The target was ubiquitin carboxyl-terminal hydrolase 42-like from Xenopus laevis, possibly a single domain of it: MFFCLAVTCLNCTEASDTYDQFMDIQLDIRMSNSINQALCQYVQPEQLGECSYRCSKCHQMVTALKTVTVHQPSNVLTLCLNRFDIFSNRKIKKSVAYPECLDLRCYTSEPNGTPILYNLYAVLVHAGTTCNSGHYFCYVKGPNGNWYKMNDNSVTSVDIKIVLKQEAYLLFYIRYVLFTLSFL

The starting binder was a nanobody of 122 residues: QVQLVESGGGSVQPGESLRLSCQASGRNIVFFSMAWYRQAPGKQRELVARITSNDITEYGDSAWGRFTISRDNTRNTVYLQMTSLNVEDTAVYYCNGIAGHKGLYIGGNEYWGRGTQVTVSS

Modelled complex:
């Protein structure tokens, strides 16, 4: 998945864009109660320090904005809810809401385009109090549309209402456009 | 592709100060979380200080109150100012970088410099 990393000069409005490939979106959940709020915060511009950026068009030190947005979405979208601090061995156990269907359009570098729809197909959960201990299990949507909990050797059928209430660590979405041919 | 080059290491006496520099090239560090690590002989590498892409600083226990991490985005450089040095600070100091956004890592490769030796002896 390609991201647009942009620095925008606040004097002349010229943007300096770099495009990088990342496997997932790392979400800060400290100030957010849903992935929609966390995604909104992710794409929100940050002001760099006053007069801390050299603009190539103005040829002077200016104040600038820094942004990171999705530029070229992939068929698979992986969201990581950041629950671990690198200095602390402690886990953030906050509940964060996530939908079965997600529209990514407004979090892209082209926010006014048509919807980019994704469907949830897997959830990974970490059970434990620290980053170096605990257990992982997952919920997976089968080809029949039913959800299953996979915990080591155990596979059990579960209702989607249970899947949507988990303290998720990773969320896996697949792009909806792949279902347009399924009228058989 | 990011290359990190440390400088400013050397030999000093206890109680003296030293400033390490890390010059980055290939990418703009405004999109990076930068850190200093150190490794003494026979010990595991430990985090000394980190500065996030949005300038939040964090310090390891051994560095707290004596060391200061900073960045200069115009020079694409990260610094470690070390004061009140003692023999236990003798180590190879490494610069580290990983792509960061909103104070978090955003993935990609983790980049390391070759290290610079700091020796504190009387």
């Amino acid at each position: 998945m390609f991201f647009c990393l942009a620095v925008t000069c606040l004097n002349c409005t010229e943007a300096s864009d770099t495009y990088d490939q990342f496997m997932d979106i790392q979400l800060d959940i400290r100030m957010s109660n849903s992935i929609n709020q966390a995604l909104c915060q992710y794409v929100q511009p940050e002001q760099l320090g006053e007069c801390s950026y050299r603009c190539s068009k103005c040829h002077q030190m200016v104040t600038a904005l820094k942004t990171v947005t999705v530029h070229q979405p992939s068929n698979v979208l992986t969201l990581c809810l950041n629950r671990f601090d690198i200095f602390s061995n402690r886990k953030i156990k906050k509940s964060v809401a996530y939908p079965e269907c997600l529209d990514l359009r407004c979090y892209t570098s082209e926010p006014n385009g048509t919807p980019i729809l994704y469907n949830l197909y897997a959830v990974l959960v970490h059970a434990g109090t620290t980053c170096n201990s605990g257990h992982y299990f997952c919920y997976v949507k089968g080809p029949n549309g039913n959800w299953y909990k996979m915990n080591d050797n155990s596979v059990t059928s579960v209702d989607i209402k249970i899947v949507l209430k988990q303290e998720a660590y990773l969320l896996f979405y697949i792009r909806y456009v792949l279902f347009t041919l399924s009228f058989l | 592709q990011v290359q990190l080059v440390e400088s400013g290491g050397g030999s000093v006496q206890p109680g003296e100060s030293l400033r390490l520099s890390c010059q980055a090239s290939g990418r703009n560090i405004v999109f990076f979380s930068m850190a200093w690590y150190r490794q003494a002989p026979g010990k595991q590498r430990e985090l000394v200080a980190r500065i996030t892409s949005n300038d939040i600083t964090e310090y390891g226990d051994s560095a707290w109150g004596r060391f200061t991490i900073s960045r200069d985005n115009t020079r694409n450089t990260v610094y470690l100012q070390m004061t009140s040095l003692n023999v236990e600070d003798t180590a190879v100091y490494y610069c580290n970088g990983i792509a960061g956004h909103k104070g978090l890592y955003i993935g990609g490769n983790e980049y390391w410099g070759r290290g610079t030796q700091v020796t504190v002896s009387s």

The nanobody's CDR1 loop lay against target strands bearing Leu5, Val7, Asp20 and Lys66. CDR2 met a target loop at Ile86 and Phe87, while CDR3 covered the target's Phe22, helical Tyr42 and nearby Glu46. Numbering is sequential along each chain and follows no antibody scheme.

All structures and binding outcomes here were computed, and none was checked by experiment. Each variant was made from the best design so far, the baseline, and compared with it.

## Variant 1: positions 54 and 104

Asn54 to Gln changed a CDR2 residue that grazed target Glu46, and Leu104 to Glu changed a CDR3 residue resting on target Asp28 and Asn82. The pair was predicted to diminish binding and was dropped. Gln54 hydrogen-bonded to Glu46, while Glu104 formed a salt bridge with target Arg30 but sat near Asp28. Repulsion between those two acids may have contributed, though neither mutation was tested alone.

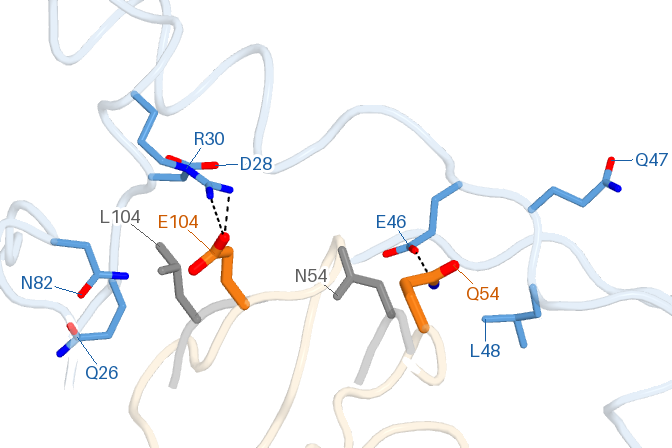
Leu104 to Glu and Asn54 to Gln, with old side chains gray, new ones orange and target residues, including Asp28, Arg30 and Glu46, blue. Each close-up shows one of several predicted models, with close polar atoms joined by dashes; the discussion ignores those that don't recur across predictions.

## Variant 2: positions 27 and 30

In CDR1, Arg27 to Tyr accompanied Val30 to Tyr. The arginine had touched target Thr18 and formed a salt bridge with Asp20; the valine had touched target Leu48 and Lys66, with a backbone hydrogen bond to the latter. Predicted affinity was lower, and the baseline stood. Tyr27 hydrogen-bonded to Asp20, and Tyr30 lay against target Val7, Leu48 and Tyr53. These contacts apparently did not repay the lost salt bridge and backbone bond.

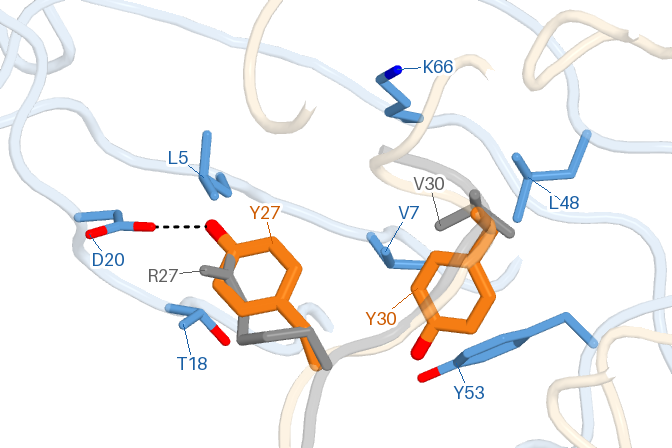
Val30 to Tyr and Arg27 to Tyr, with target Val7, Asp20, Tyr53 and Lys66.

## Variant 3: position 54

Asn54 to Arg placed a positive charge where the binder had only brushed target Glu46. The mutation was predicted to diminish binding and was discarded. The arginine did form a salt bridge with Glu46, so the contacts did not explain the result.

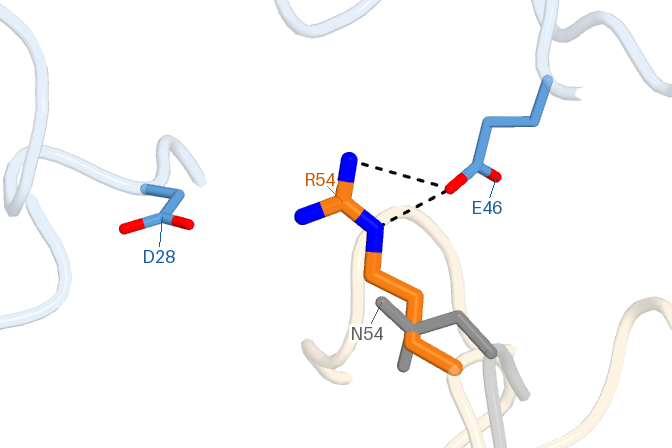
Asn54 to Arg, with target Asp28 and Glu46.

## Variant 4: position 54

Asn54 to Asp put a negative charge at the same glancing contact with target Glu46. Predicted affinity came out lower, leaving the baseline unchanged. Asp54 still hardly reached Glu46, while binder Lys102 exchanged its packing on that glutamate for a salt bridge. Since both charges fared worse than asparagine, its value may have lain in the shape of CDR2.

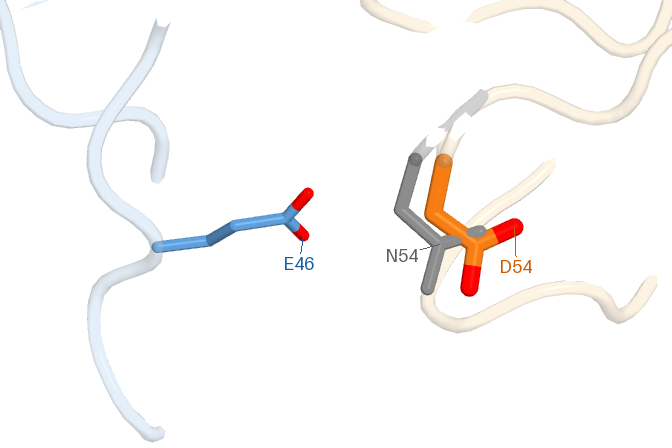
Asn54 to Asp, with target Glu46.

## Variant 5: positions 31 and 58

Phe31 to Leu altered a CDR1 residue touching target Leu5, Ala6, Val7, Lys66 and Val68. Glu58 to Arg reversed a CDR2 charge that lay against target Phe87 and near Asp85. Together they were predicted to boost binding, and both entered the baseline.

Arg58 kept the Phe87 contact and formed a salt bridge with Asp85. Leu31 touched only Val7, and binder Val30 lost its bond to target Lys66, but binder Asn28 gained packing on target Tyr53 and a hydrogen bond to the backbone of target Arg54. Relief of charge repulsion, resettling of CDR1 around a smaller side chain, or both could have been responsible.

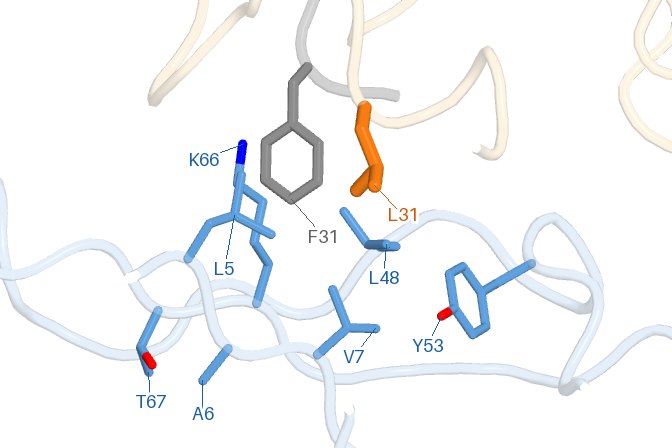
Phe31 to Leu, with target Leu5, Ala6, Val7 and Lys66.

## Variant 6: positions 101 and 109

CDR3 received His101 to Trp and Asn109 to Asp. The histidine had nestled among target Tyr42, Lys66 and Val68, hydrogen-bonding to the Tyr42 backbone, and the asparagine had hydrogen-bonded to target Asp20. Predicted affinity was far lower, so neither mutation was kept. Trp101 preserved the backbone bond and spread onto target Glu46 and Thr67, whereas Asp109 lost its bond and faced a like charge. Either the larger ring or that repulsion could have been costly.

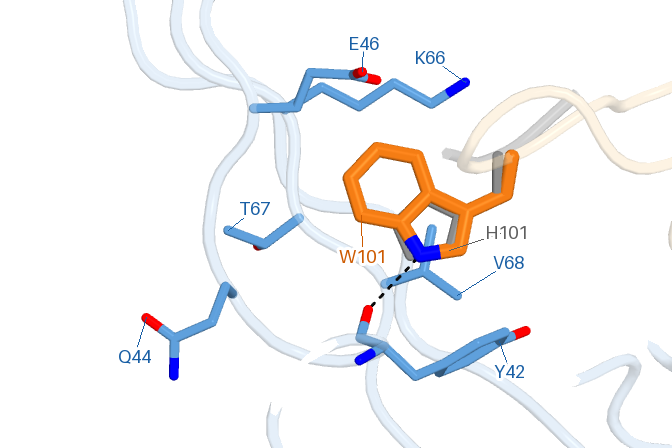
His101 to Trp, with target Tyr42, Glu46, Lys66 and Val68.

## Variant 7: positions 58 and 106

Arg58 to Glu restored the original residue beside target Asp85 and Phe87, while Ile106 to Pro replaced a CDR3 side chain resting on target Phe22. This variant was predicted to diminish binding sharply and was set aside. Glu58 retained only Phe87, Pro106 made no lasting contact, and binder Asn28 lost its hold on the target. Beyond the missing salt bridge and hydrophobic packing, proline's rigid backbone may have distorted CDR3.

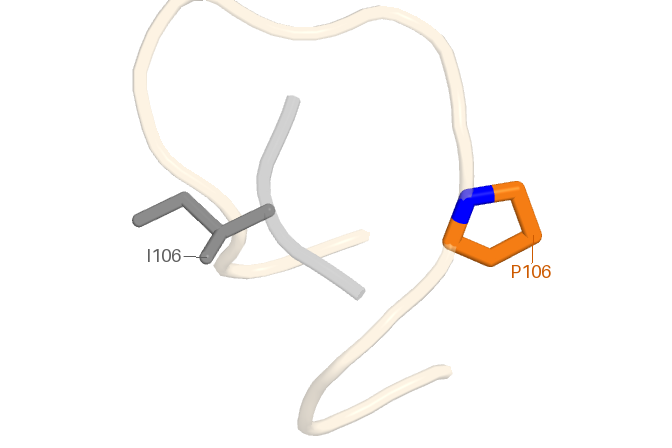
Ile106 to Pro, with the old binder overlaid on the new pose and no target residue near enough to draw.

## Variant 8: position 101

His101 to Tyr alone replaced the ring lodged among target Tyr42, Lys66 and Val68. Predicted affinity was much lower, and histidine stayed. The variant could not be placed reliably on the target, so its contacts were unknown. Tyrosine is longer and lacks histidine's ring nitrogens, which perhaps kept it from both fitting and bonding there.

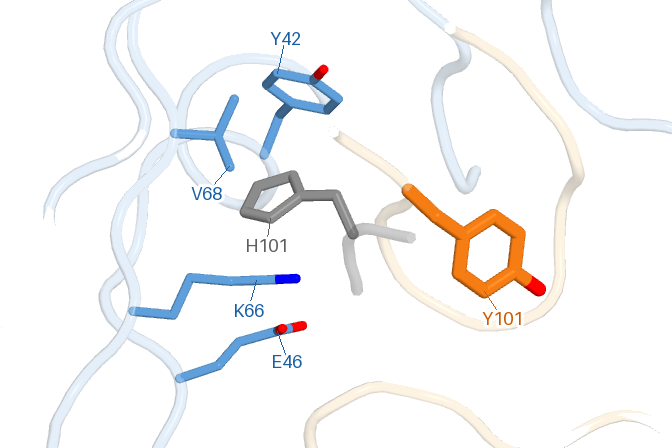
His101 to Tyr, with target Tyr42, Glu46, Lys66 and Val68.

## Variant 9: positions 58 and 101

Arg58 to Ser shortened the partner of target Asp85 and Phe87, and His101 to Phe changed the ring bonded to the backbone of target Tyr42. The combination was predicted to diminish binding greatly and was rejected. No dependable pose emerged. Phenylalanine's side chain cannot make histidine's hydrogen bond, but losing the arginine may also have mattered.

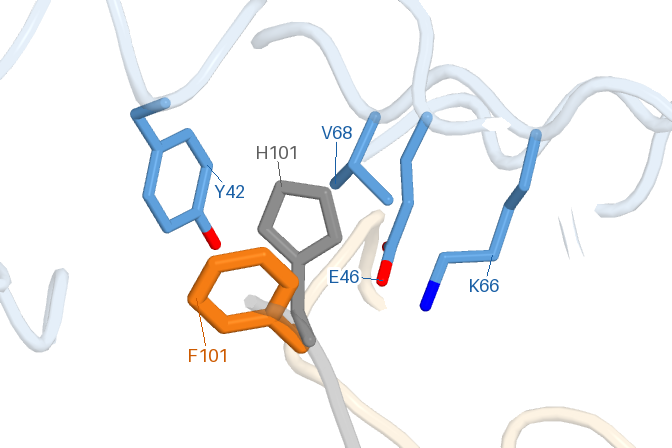
His101 to Phe, overlaid on the earlier design's pose, with target Tyr42, Lys66 and Val68.

## Variant 10: position 107

Gly107 to His added a side chain where CDR3 had only skimmed target Gln21 and Phe22. Predicted affinity was higher, and His107 joined Leu31 and Arg58 in the baseline. It made a backbone-to-backbone hydrogen bond with target Met23, and both packed against and hydrogen-bonded to target Asp24 and Gln26. Binder Leu104 also reached target Leu27. A compact polar ring probably suited this patch because it could fill space while satisfying an acid and an amide.

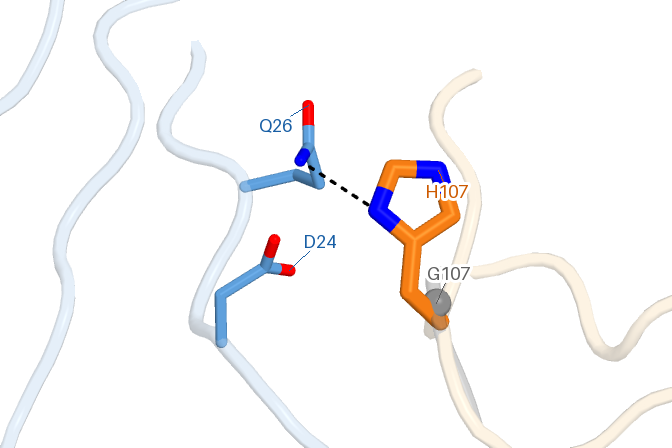
Gly107 to His, with target Asp24 and Gln26.

## Variant 11: position 102

Lys102 to Ile changed a CDR3 residue lying along target Gln41, Tyr42 and Glu46. The lysine had hydrogen-bonded to the target backbone at Gln41 and Gln44, and through its own backbone to Glu46. With predicted affinity far lower, the mutation was abandoned. The pose was too uncertain to read, but short, branched isoleucine presumably could not replace lysine's reach or its hydrogen-bonding amine.

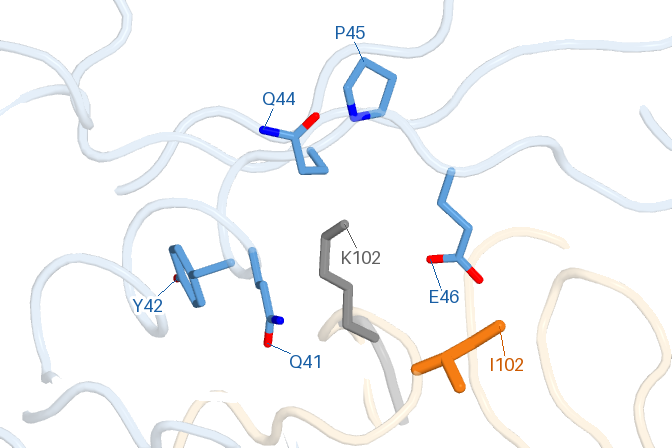
Lys102 to Ile, with target Gln41, Tyr42, Gln44 and Glu46.

## Variant 12: position 107

His107 to Ile put a nonpolar residue in place of the one bonded to target Met23, Asp24 and Gln26. It was predicted to diminish binding severely, so histidine remained. Ile107 held only Gln26, binder Ile106 lost target Phe22, and binder Asn109 lost target Asp20. This suggested that histidine's polar bonds also steadied the surrounding loop.

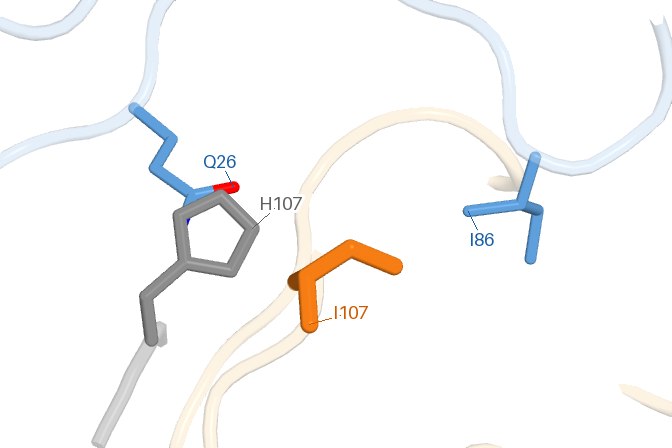
His107 to Ile, with the old binder overlaid on the new pose, beside target Gln26 and Ile86.

## Variant 13: position 27

Arg27 to Tyr, now on its own, replaced the residue touching target Thr18 and paired with Asp20. Predicted affinity was far below the baseline's, and arginine was retained. Tyr27 found no stable partner, and binder Asn28, His101 and Lys102 each gave up some contact. The salt bridge may therefore have helped to seat the whole nanobody.

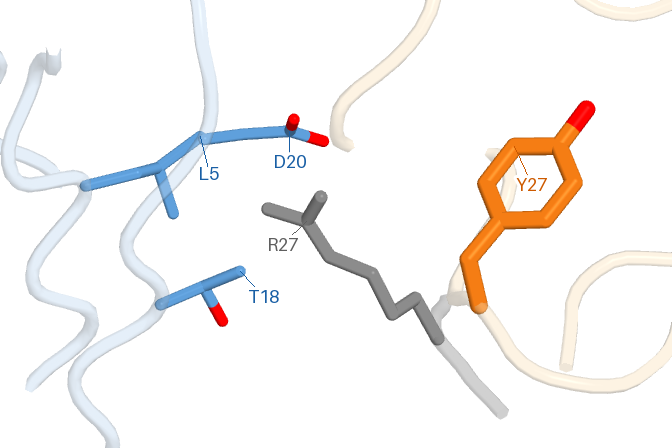
Arg27 to Tyr, with target Leu5, Thr18 and Asp20.

## Variant 14: positions 27 and 31

Arg27 to Glu reversed the charge paired with target Asp20, and Leu31 to Tyr enlarged the residue touching target Val7. The two were predicted to diminish binding steeply and were not carried forward. Tyr31 met target Leu5, Leu48 and Lys66, while Glu27 sat close to Asp20. Turning attraction into repulsion was a plausible cause, although the tyrosine's share could not be separated.

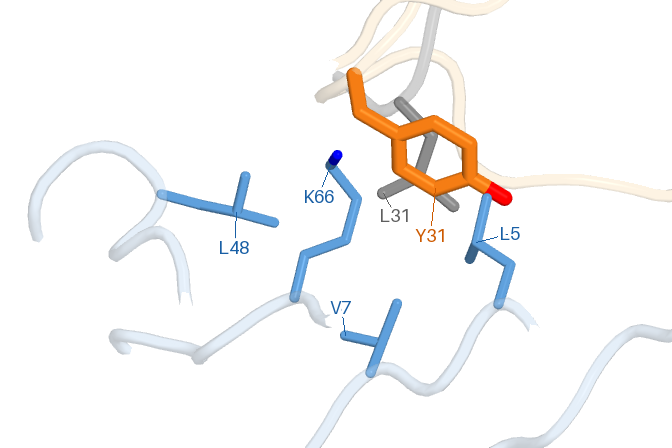
Leu31 to Tyr, with target Leu5, Val7, Leu48 and Lys66.

## Variant 15: positions 27 and 104

Arg27 to Tyr, at the contact with target Thr18 and Asp20, was combined with Leu104 to Gln, where leucine had touched target Gln26, Leu27, Asp28 and Asn82. Predicted affinity was much lower, and the baseline held. Gln104 kept those neighbours and added a hydrogen bond to Asn82, while Tyr27 touched only Thr18. Arg27 to Tyr had brought a large predicted loss alone, so it could account for this one, leaving glutamine's effect unresolved.

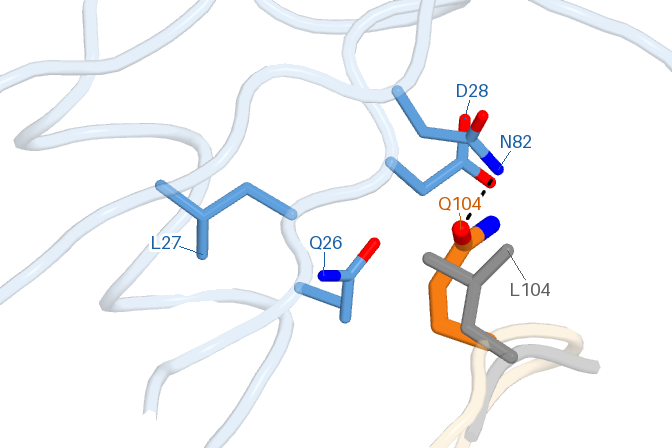
Leu104 to Gln, with target Gln26, Leu27, Asp28 and Asn82.

## The resulting design

The best design was variant 10, carrying Phe31 to Leu, Glu58 to Arg and Gly107 to His: QVQLVESGGGSVQPGESLRLSCQASGRNIVLFSMAWYRQAPGKQRELVARITSNDITRYGDSAWGRFTISRDNTRNTVYLQMTSLNVEDTAVYYCNGIAGHKGLYIHGNEYWGRGTQVTVSS

Its predicted affinity was higher than the starting nanobody's, and its interface was modelled with moderate confidence.

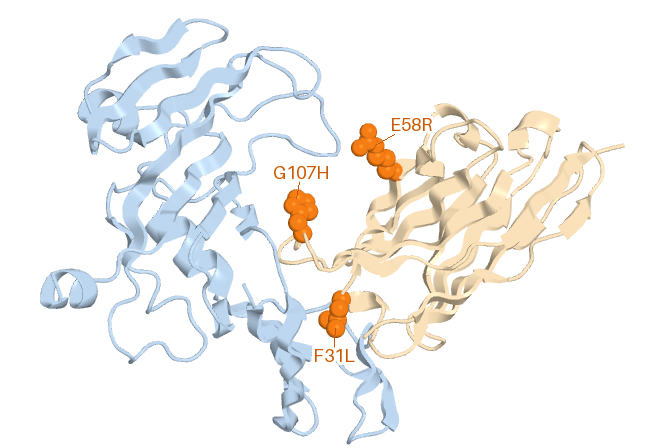
The final complex, with the target pale blue, the binder pale orange and side chains that differ from the start as orange spheres.

The predictions favored an interface carried by CDR3: histidine at 101 against target Tyr42, a long hydrogen-bond donor such as lysine at 102, and a polar ring at 107 facing target Asp24 and Gln26. Hydrophobic Leu104 and Ile106 added packing, though neither was varied alone. Elsewhere they favored arginine at 27 opposite target Asp20, asparagine at 54, and Leu31 with Arg58 as a pair, although the final model showed Arg58 on target Phe87 without its earlier salt bridge.

They disfavored variants with larger rings at 101, isoleucine at 102 or 107, proline at 106, or acids beside target Asp20 and Asp28. An added hydrogen bond or salt bridge did not by itself ensure higher predicted affinity.